User: The target is a sterol-binding protein from Sulfuriferula sp. AH1, possibly just one domain of it.

Target sequence: MKSLTLFSGLMLSAFAGTATAAPVLMSAEWAAQACEAFNKNPKLTDGLGGKWIGNNKGRGYKVIHLYRSDCENSPQVEMRISDKNGKALCTYGGKIEMAKLDSGADYLMYATTEKWHEMGAGEYGPMKAMMFGRLQFQGPKWEAMSVMTPFEQFLLLAGQVPSTETSCPK

Starting 64-residue minibinder: DNEEAIRELKKNLRKWARELYEEGHIDEKAYRRLMELADKGEMEKWWDTALEAREENKKRKARQ

This is the structural model for those sequences.
């Protein structure tokens, strides 16, 4: 009887399809998944490698804080990008742990939900996003300018990581 | 709407040029050129000019 092999295949598909619900955009859970997605993209891990990740004030990492500016009273989230043998690897995504940002090495990025959606969909890149005021950005300006291609890949995480946008992070 | 977008663009190009200069990434000549391009709303030329100016400034400082 061939029925056992058929049900085994269905069981594997069912388990793969029952993953947890998509996180709220810019929640701690979203940041954890964005951190994992970051590490799977060579355009991020190699493209932010070398000089960009090396400018870390001797800490071995850089900190990025993110939030949706139309979500009042929502906490910000953190992604920590570490220098691992010259590659930029995300080693933490979640709630803020590094509350104080170094203005010479670290980044704060915020936009409305609508603008995060547009950037995540690739409707425009980081240069237009920043210069037209769609992405609010604090951090070393020249450094950011020198890595526009990986920066675009970073913004695309908002569309590549499955999320819900109808509620604000808690 | 289009006029507001252009005003925002020029404002940000001026702000970034000022910050690049104040932080020592570009010299005064490049700063003045970027301010001229910002006033014209020439985002693409502004961007290319800033990249070239920073590289030239970095090379000059490395030889000192």
């Amino acid at each position: 009887m061939k029925s056992l092999t058929l049900f085994s295949g269905l069981m594997l598909s069912a388990f793969a399809g029952t993953a947890t619900a998509a996180p709220v955009l810019m929640s701690a859970e979203w940041a954890a998944q964005a951190c994992e997605a970051f590490n799977k993209n060579p355009k991020l891990t190699d493209g932010l490698g070398g000089k960009w990740i090396g400018n870390n004030k001797g800490r071995g990492y850089k900190v990025i804080h993110l939030y949706r500016s139309d979500c009042e009273n929502s906490p910000q989230v953190e992604m920590r990008i570490s220098d691992k043998n010259g590659k930029a690897l995300c080693t933490y995504g979640g709630k803020i742990e590094m509350a104080k940002l170094d203005s010479g090495a670290d980044y704060l990025m915020y936009a409305t939900t609508e603008k995060w959606h547009e950037m995540g969909a690739g409707e425009y890149g980081p240069m237009k996003a920043m210069m037209f005021g769609r992405l609010q950005f604090q951090g070393p300006k020249w450094e950011a300018m020198s890595v526009m291609t990986p920066f675009e890949q970073f913004l695309l995480l908002a569309g590549q990581v499955p999320s819900t946008e109808t509620s604000c992070p808690k | 709407d289009n006029e507001e977008a252009i005003r925002e663009l020029k404002k940000n190009l001026r702000k970034w040029a000022r910050e690049l200069y104040e932080e020592g990434h570009i010299d005064e000549k490049a700063y003045r050129r970027l301010m001229e391009l910002a006033d014209k709303g020439e985002m693409e030329k502004w961007w290319d000019t800033a990249l070239e100016a920073r590289e030239e400034n970095k090379k000059r400082k490395a030889r000192q």

How does the binder sit?

Model: Every structure and outcome here is computed, with nothing measured in an assay. The binder's first and third helices cover a largely helical, methionine-rich patch. From the first, Ala5, Glu8, Leu9, Asn12 and Leu13 gather around the target's Met131 and Phe132. Binder Trp16 lies against target Met130, Met131, Phe137, Lys141 and Met145, while binder Glu19 pairs with that lysine. From the third helix, Met43 and Trp47 meet target methionines. Binder Leu20, His25, Leu51 and Arg54 surround target Trp142.

User: What does Leu13Glu do to the binder?

Model: It comes out behind the starting design in the prediction. Leu13 rests against the target's Met131, and with glutamate the complex cannot be modelled confidently. A charge is probably costly beside that nonpolar side chain.

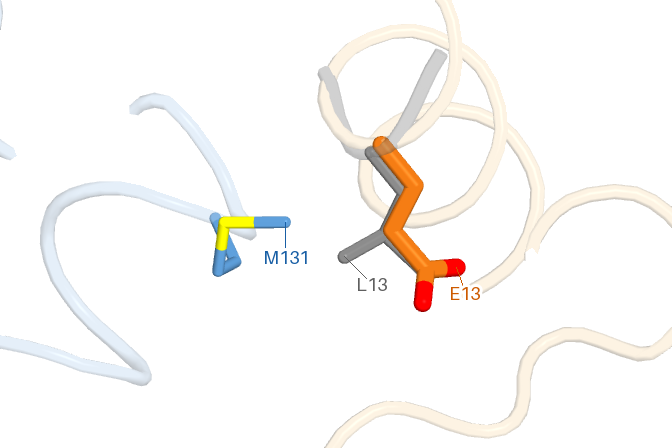
Leu13Glu beside Met131, with the old side chain gray, the new one orange and target residues blue. Here and below, any dashes link polar atoms that lie close in one sampled model; the text counts only contacts that most of the models share.

User: And Glu19Asp?

Model: This scores above the start and becomes the reference, the design that later steps build on and are compared with. The shorter acid keeps the salt bridge to target Lys141, although binder Lys15 now lies near that like charge. The contacts leave the gain unexplained.

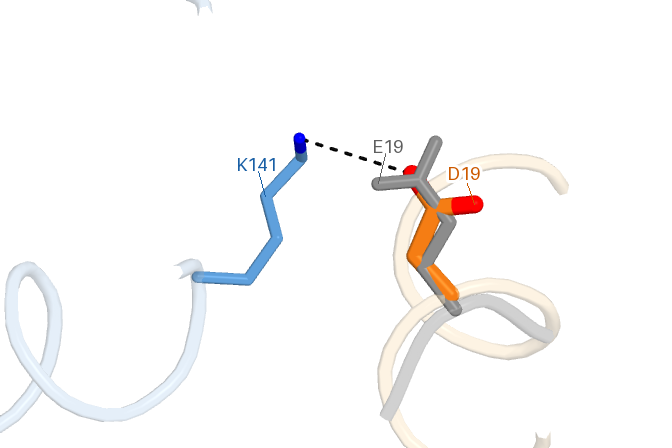
Glu19Asp with the target's Lys141.

User: How do Trp16Met and Trp47Phe fare together?

Model: They underperform badly in silico. Trp16 spans the middle of the patch, and Trp47 covers target Met127, Met131, Met145 and Met148. With both smaller, no reliable placement emerges. Lost ring surface is a plausible cause, though the substitutions cannot be judged separately.

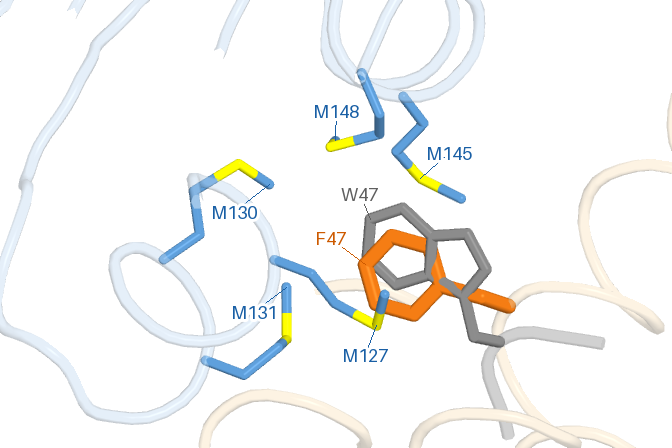
Trp47Phe among target Met127, Met130, Met131, Met145 and Met148.

User: What about Leu13Met with Arg54Val?

Model: The pair falls far behind in the prediction. Met13 only grazes target Met131, and Val54 hardly reaches target Trp142, where the old residues made firm contact. Binder Glu8 also loses target Gly133, and binder Leu20 loses Lys141, suggesting a looser fit overall.

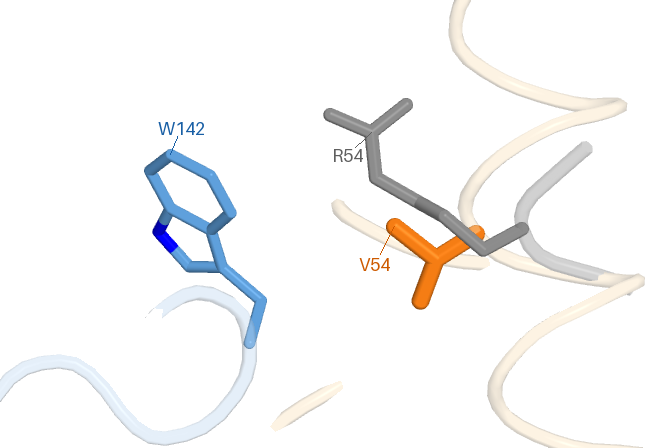
Arg54Val next to the target's Trp142.

User: Asn12Tyr with Glu44Asp?

Model: A much weaker binder is expected. Asn12 hydrogen-bonds to the backbone of target Met131, whereas the tyrosine meets Met148 in a shifted pose. Asp44 gains a hydrogen bond to target Trp142, but binder Glu8 and Leu9 leave Phe132. The new contacts apparently fail to replace the old.

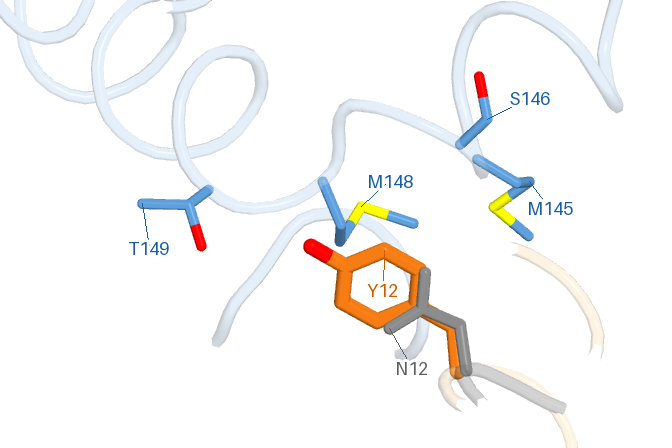
Asn12Tyr near target Met145, Ser146, Met148 and Thr149, with the old binder laid onto the new pose.

User: How about Glu8Asp and Arg54Phe?

Model: That variant scores below the reference. Phe54 keeps the contact with target Trp142, but Asp8 merely brushes Met131 and Phe132, where glutamate lay against Phe132 and Gly133. Shorter reach may matter, though either substitution could be responsible.

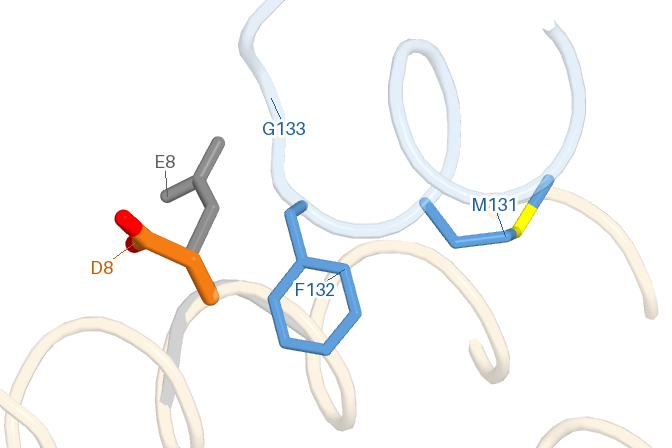
Glu8Asp with target Met131, Phe132 and Gly133.

User: What happens with Leu13Gln?

Model: It underperforms by a wide margin in silico. Glutamine keeps only a faint contact with target Met131, so this reference seems to depend on the leucine's nonpolar fit.

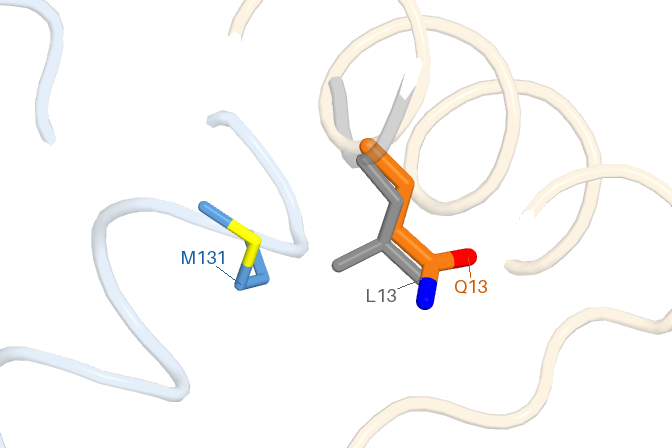
Leu13Gln beside the target's Met131.

User: And Leu13Phe with Ala50Leu?

Model: This comes out far behind in the prediction. Leu13 sits against target Met131, Ala50 skims Trp142 and Met145, and enlarging both leaves the docking uncertain. Crowding is one possible reason.

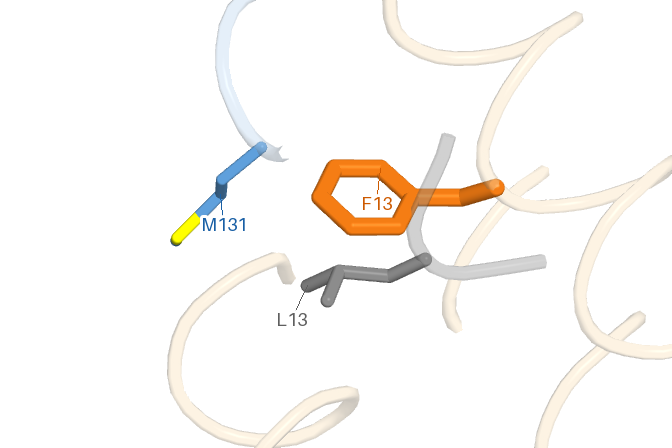
Leu13Phe and the target's Met131.

User: What do Ala5Ser and Glu44Pro do?

Model: They outperform the reference in silico, and both carry forward. Ser5 lightly touches target Phe132 and Arg134, where alanine sat against Phe132, and Pro44 gives up glutamate's slight contact with Met127. The pose shifts: binder Leu9 gains a backbone hydrogen bond with target Met131, and Trp16 reaches Met127. Meanwhile, binder Met43 loses Met127 and Phe132, and Trp47 loses Met148. Any benefit may come from this repositioning, since neither new side chain grips the target.

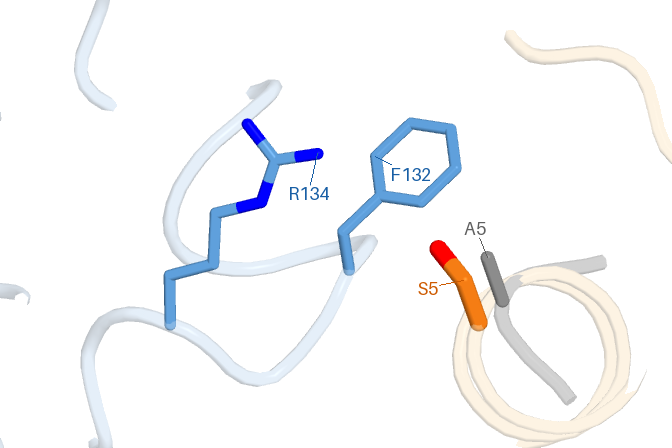
Ala5Ser near target Phe132 and Arg134.

User: Met43Leu with Arg54Ile?

Model: The pair is expected to bind more strongly and becomes the reference. Leu43 contacts target Met127 and Met131, where methionine met Lys128 and Met131. Ile54 trades arginine's hydrogen bond to the target's Glu123 backbone for contact with Trp142. As the pose shifts again, binder Trp47 regains Met148 and Leu51 meets Met145. Binder Leu9 and Asn12 lose hydrogen bonds to the backbones of Met131 and Met130, respectively, and Trp16 leaves Met127. Better nonpolar coverage by the third helix may outweigh those losses.

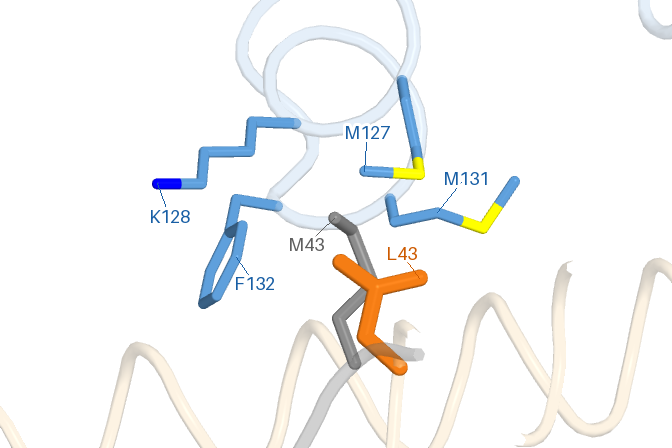
Met43Leu with target Met127, Lys128, Met131 and Phe132.

User: What about Leu20Pro and Leu51Lys?

Model: Together they score far below the reference. The leucines cover target Trp142 and Met145, respectively, and without them no dependable pose appears. Proline could disrupt the first helix, while lysine brings charge to a greasy surface.

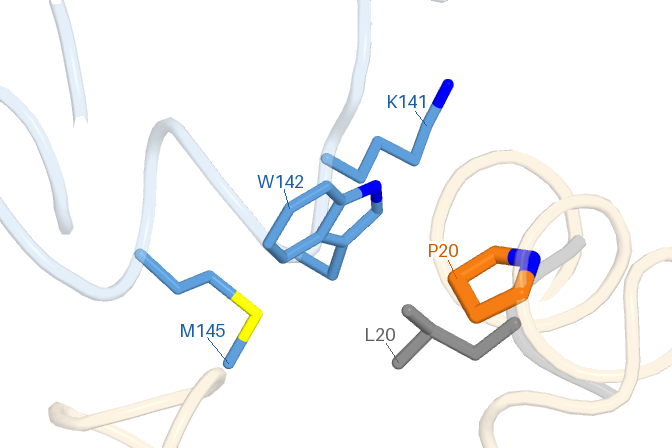
Leu20Pro near target Lys141, Trp142 and Met145, with the variant laid onto the earlier pose.

User: How does Leu13Gln do alongside Lys59Ala?

Model: It comes out about level in the prediction, so the reference stays. Gln13 again only grazes target Met131, and position 59 has no lasting target contact either way. Binder Trp46 now meets Met131, which might compensate. Because the reference has also changed since the earlier glutamine step, Lys59Ala cannot be credited with the tolerance.

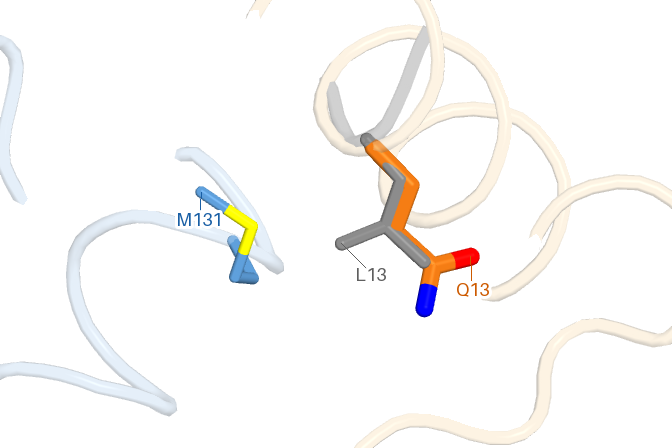
Leu13Gln next to target Met131.

User: Leu9Ile with Ile54Asn?

Model: This is expected to be a far weaker binder. Leu9 lies against target Met131 and Phe132, and Ile54 against Trp142, but the variant has no trustworthy placement. Altered branching at one end of the interface, or polarity at the other, could be the cause.

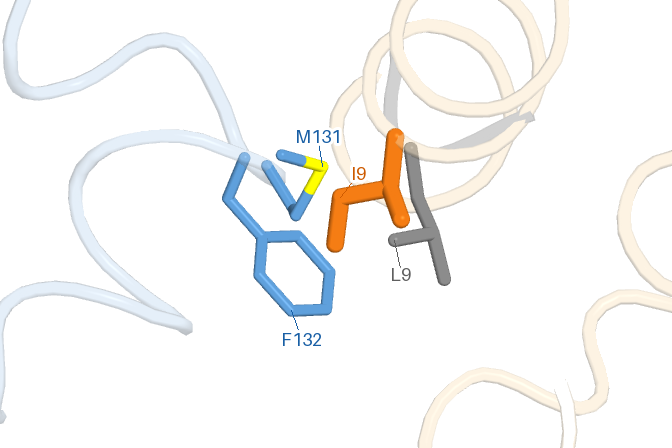
Leu9Ile by target Met131 and Phe132, with the variant laid onto the earlier pose.

User: And Glu8Phe with Trp16Gln?

Model: They underperform severely in silico, leaving the complex unresolved. Glu8 borders target Phe132 and Gly133, where a ring might not fit, and glutamine is unlikely to replace Trp16's broad contact with the methionines and Phe137.

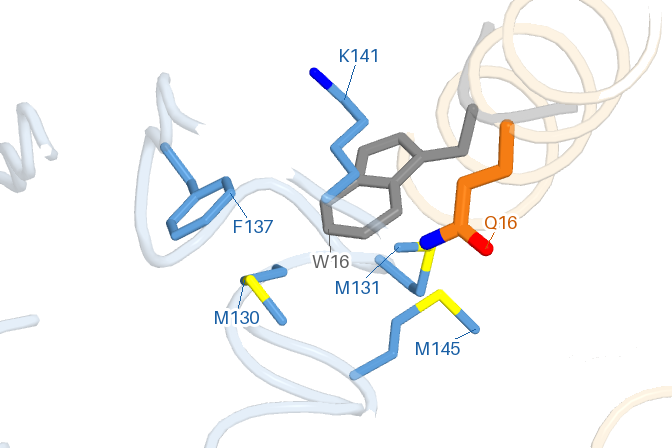
Trp16Gln among target Met130, Met131, Phe137, Lys141 and Met145, with the variant laid onto the earlier pose.

User: What comes of Asn12Phe and Leu20Ala?

Model: The design drops far behind in the prediction, with no convincing pose. Phenylalanine cannot make Asn12's side-chain hydrogen bond to the backbone of target Met131, and alanine offers Trp142 much less surface than leucine. Either loss could matter.

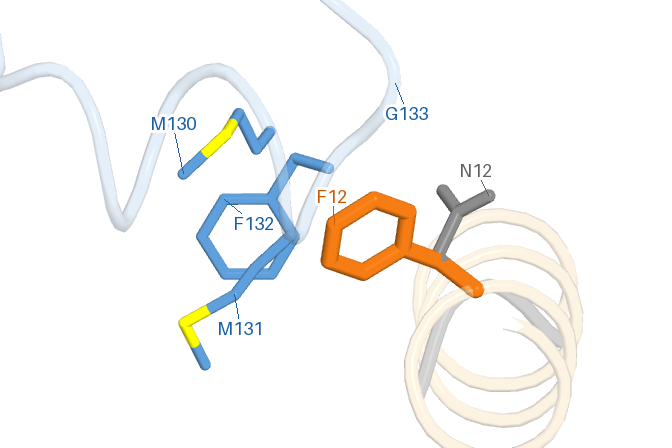
Asn12Phe with target Met130, Met131, Phe132 and Gly133.

User: Asp19Asn with Ala50Leu?

Model: This scores far below the reference, and its binding mode is uncertain. Asparagine removes the charge that pairs with target Lys141, while leucine adds bulk where alanine just reaches Met145. Ala50Leu also appeared in an earlier large drop, so the lost salt bridge may not be the explanation.

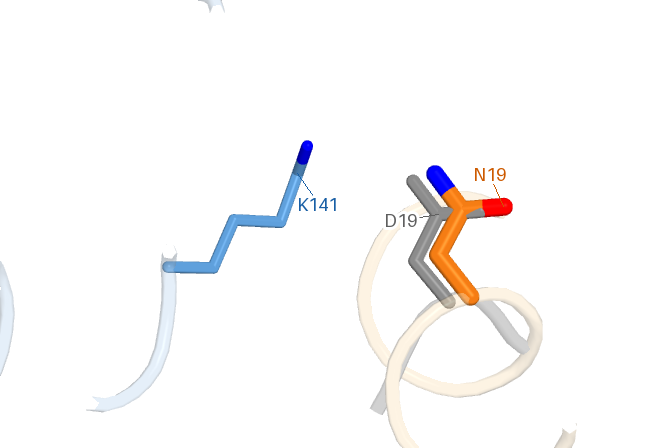
Asp19Asn near target Lys141, with the variant laid onto the earlier pose.

User: How about Leu9Arg and Trp16Gln?

Model: Much weaker binding is predicted. The binder adopts a different pose, with Arg9 against target Ser146 instead of Met131 and Phe132. Gln16 skims Met127 and Lys128, away from the tryptophan's old site. Making both positions polar probably removes what held the first helix in place.

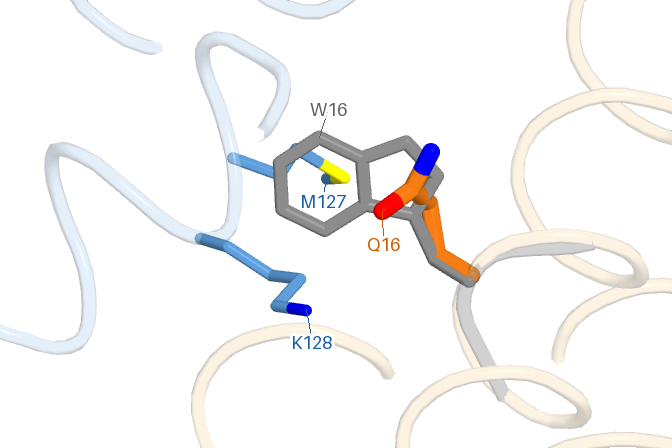
Trp16Gln near target Met127 and Lys128, with the old binder laid onto the new pose.

User: Which design is best overall?

Model: The one carrying Ala5Ser, Glu19Asp, Met43Leu, Glu44Pro and Arg54Ile. It scores far above the start, and its interface is predicted with confidence.

Its sequence: DNEESIRELKKNLRKWARDLYEEGHIDEKAYRRLMELADKGELPKWWDTALEAIEENKKRKARQ

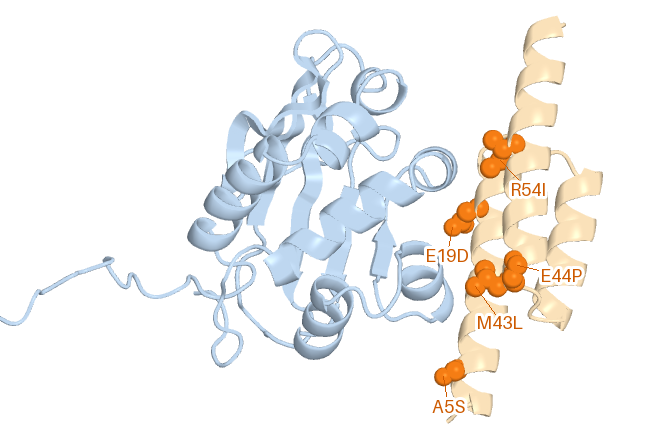
The final complex, with the target pale blue, the binder pale orange and side chains that differ from the start as orange spheres.

User: What does this target want from a binder?

Model: The predictions favor broad nonpolar coverage of its methionines and aromatic rings. That means tryptophans at binder positions 16 and 47, leucines at 9, 13 and 43 around target Met131, and Leu51 against Met145. Target Trp142 is served by binder Leu20, Ile54 and a hydrogen bond from His25. Polar contacts are specific: binder Asn12 bonds to the Met131 backbone, and aspartate at 19 is preferred to glutamate opposite Lys141. Ser5 and Pro44 are favored as a pair, and Glu8 stays beside Phe132 and Gly133.

The predictions discourage replacing Trp16 or Trp47 with smaller residues, putting charge at 9, 13 or 51, aromatic rings at 12, proline at 20 and leucine at 50. Most of these warnings rest on paired substitutions, so individual blame is uncertain, and glutamine at 13 shows that the cost of a change can depend on the rest of the binder.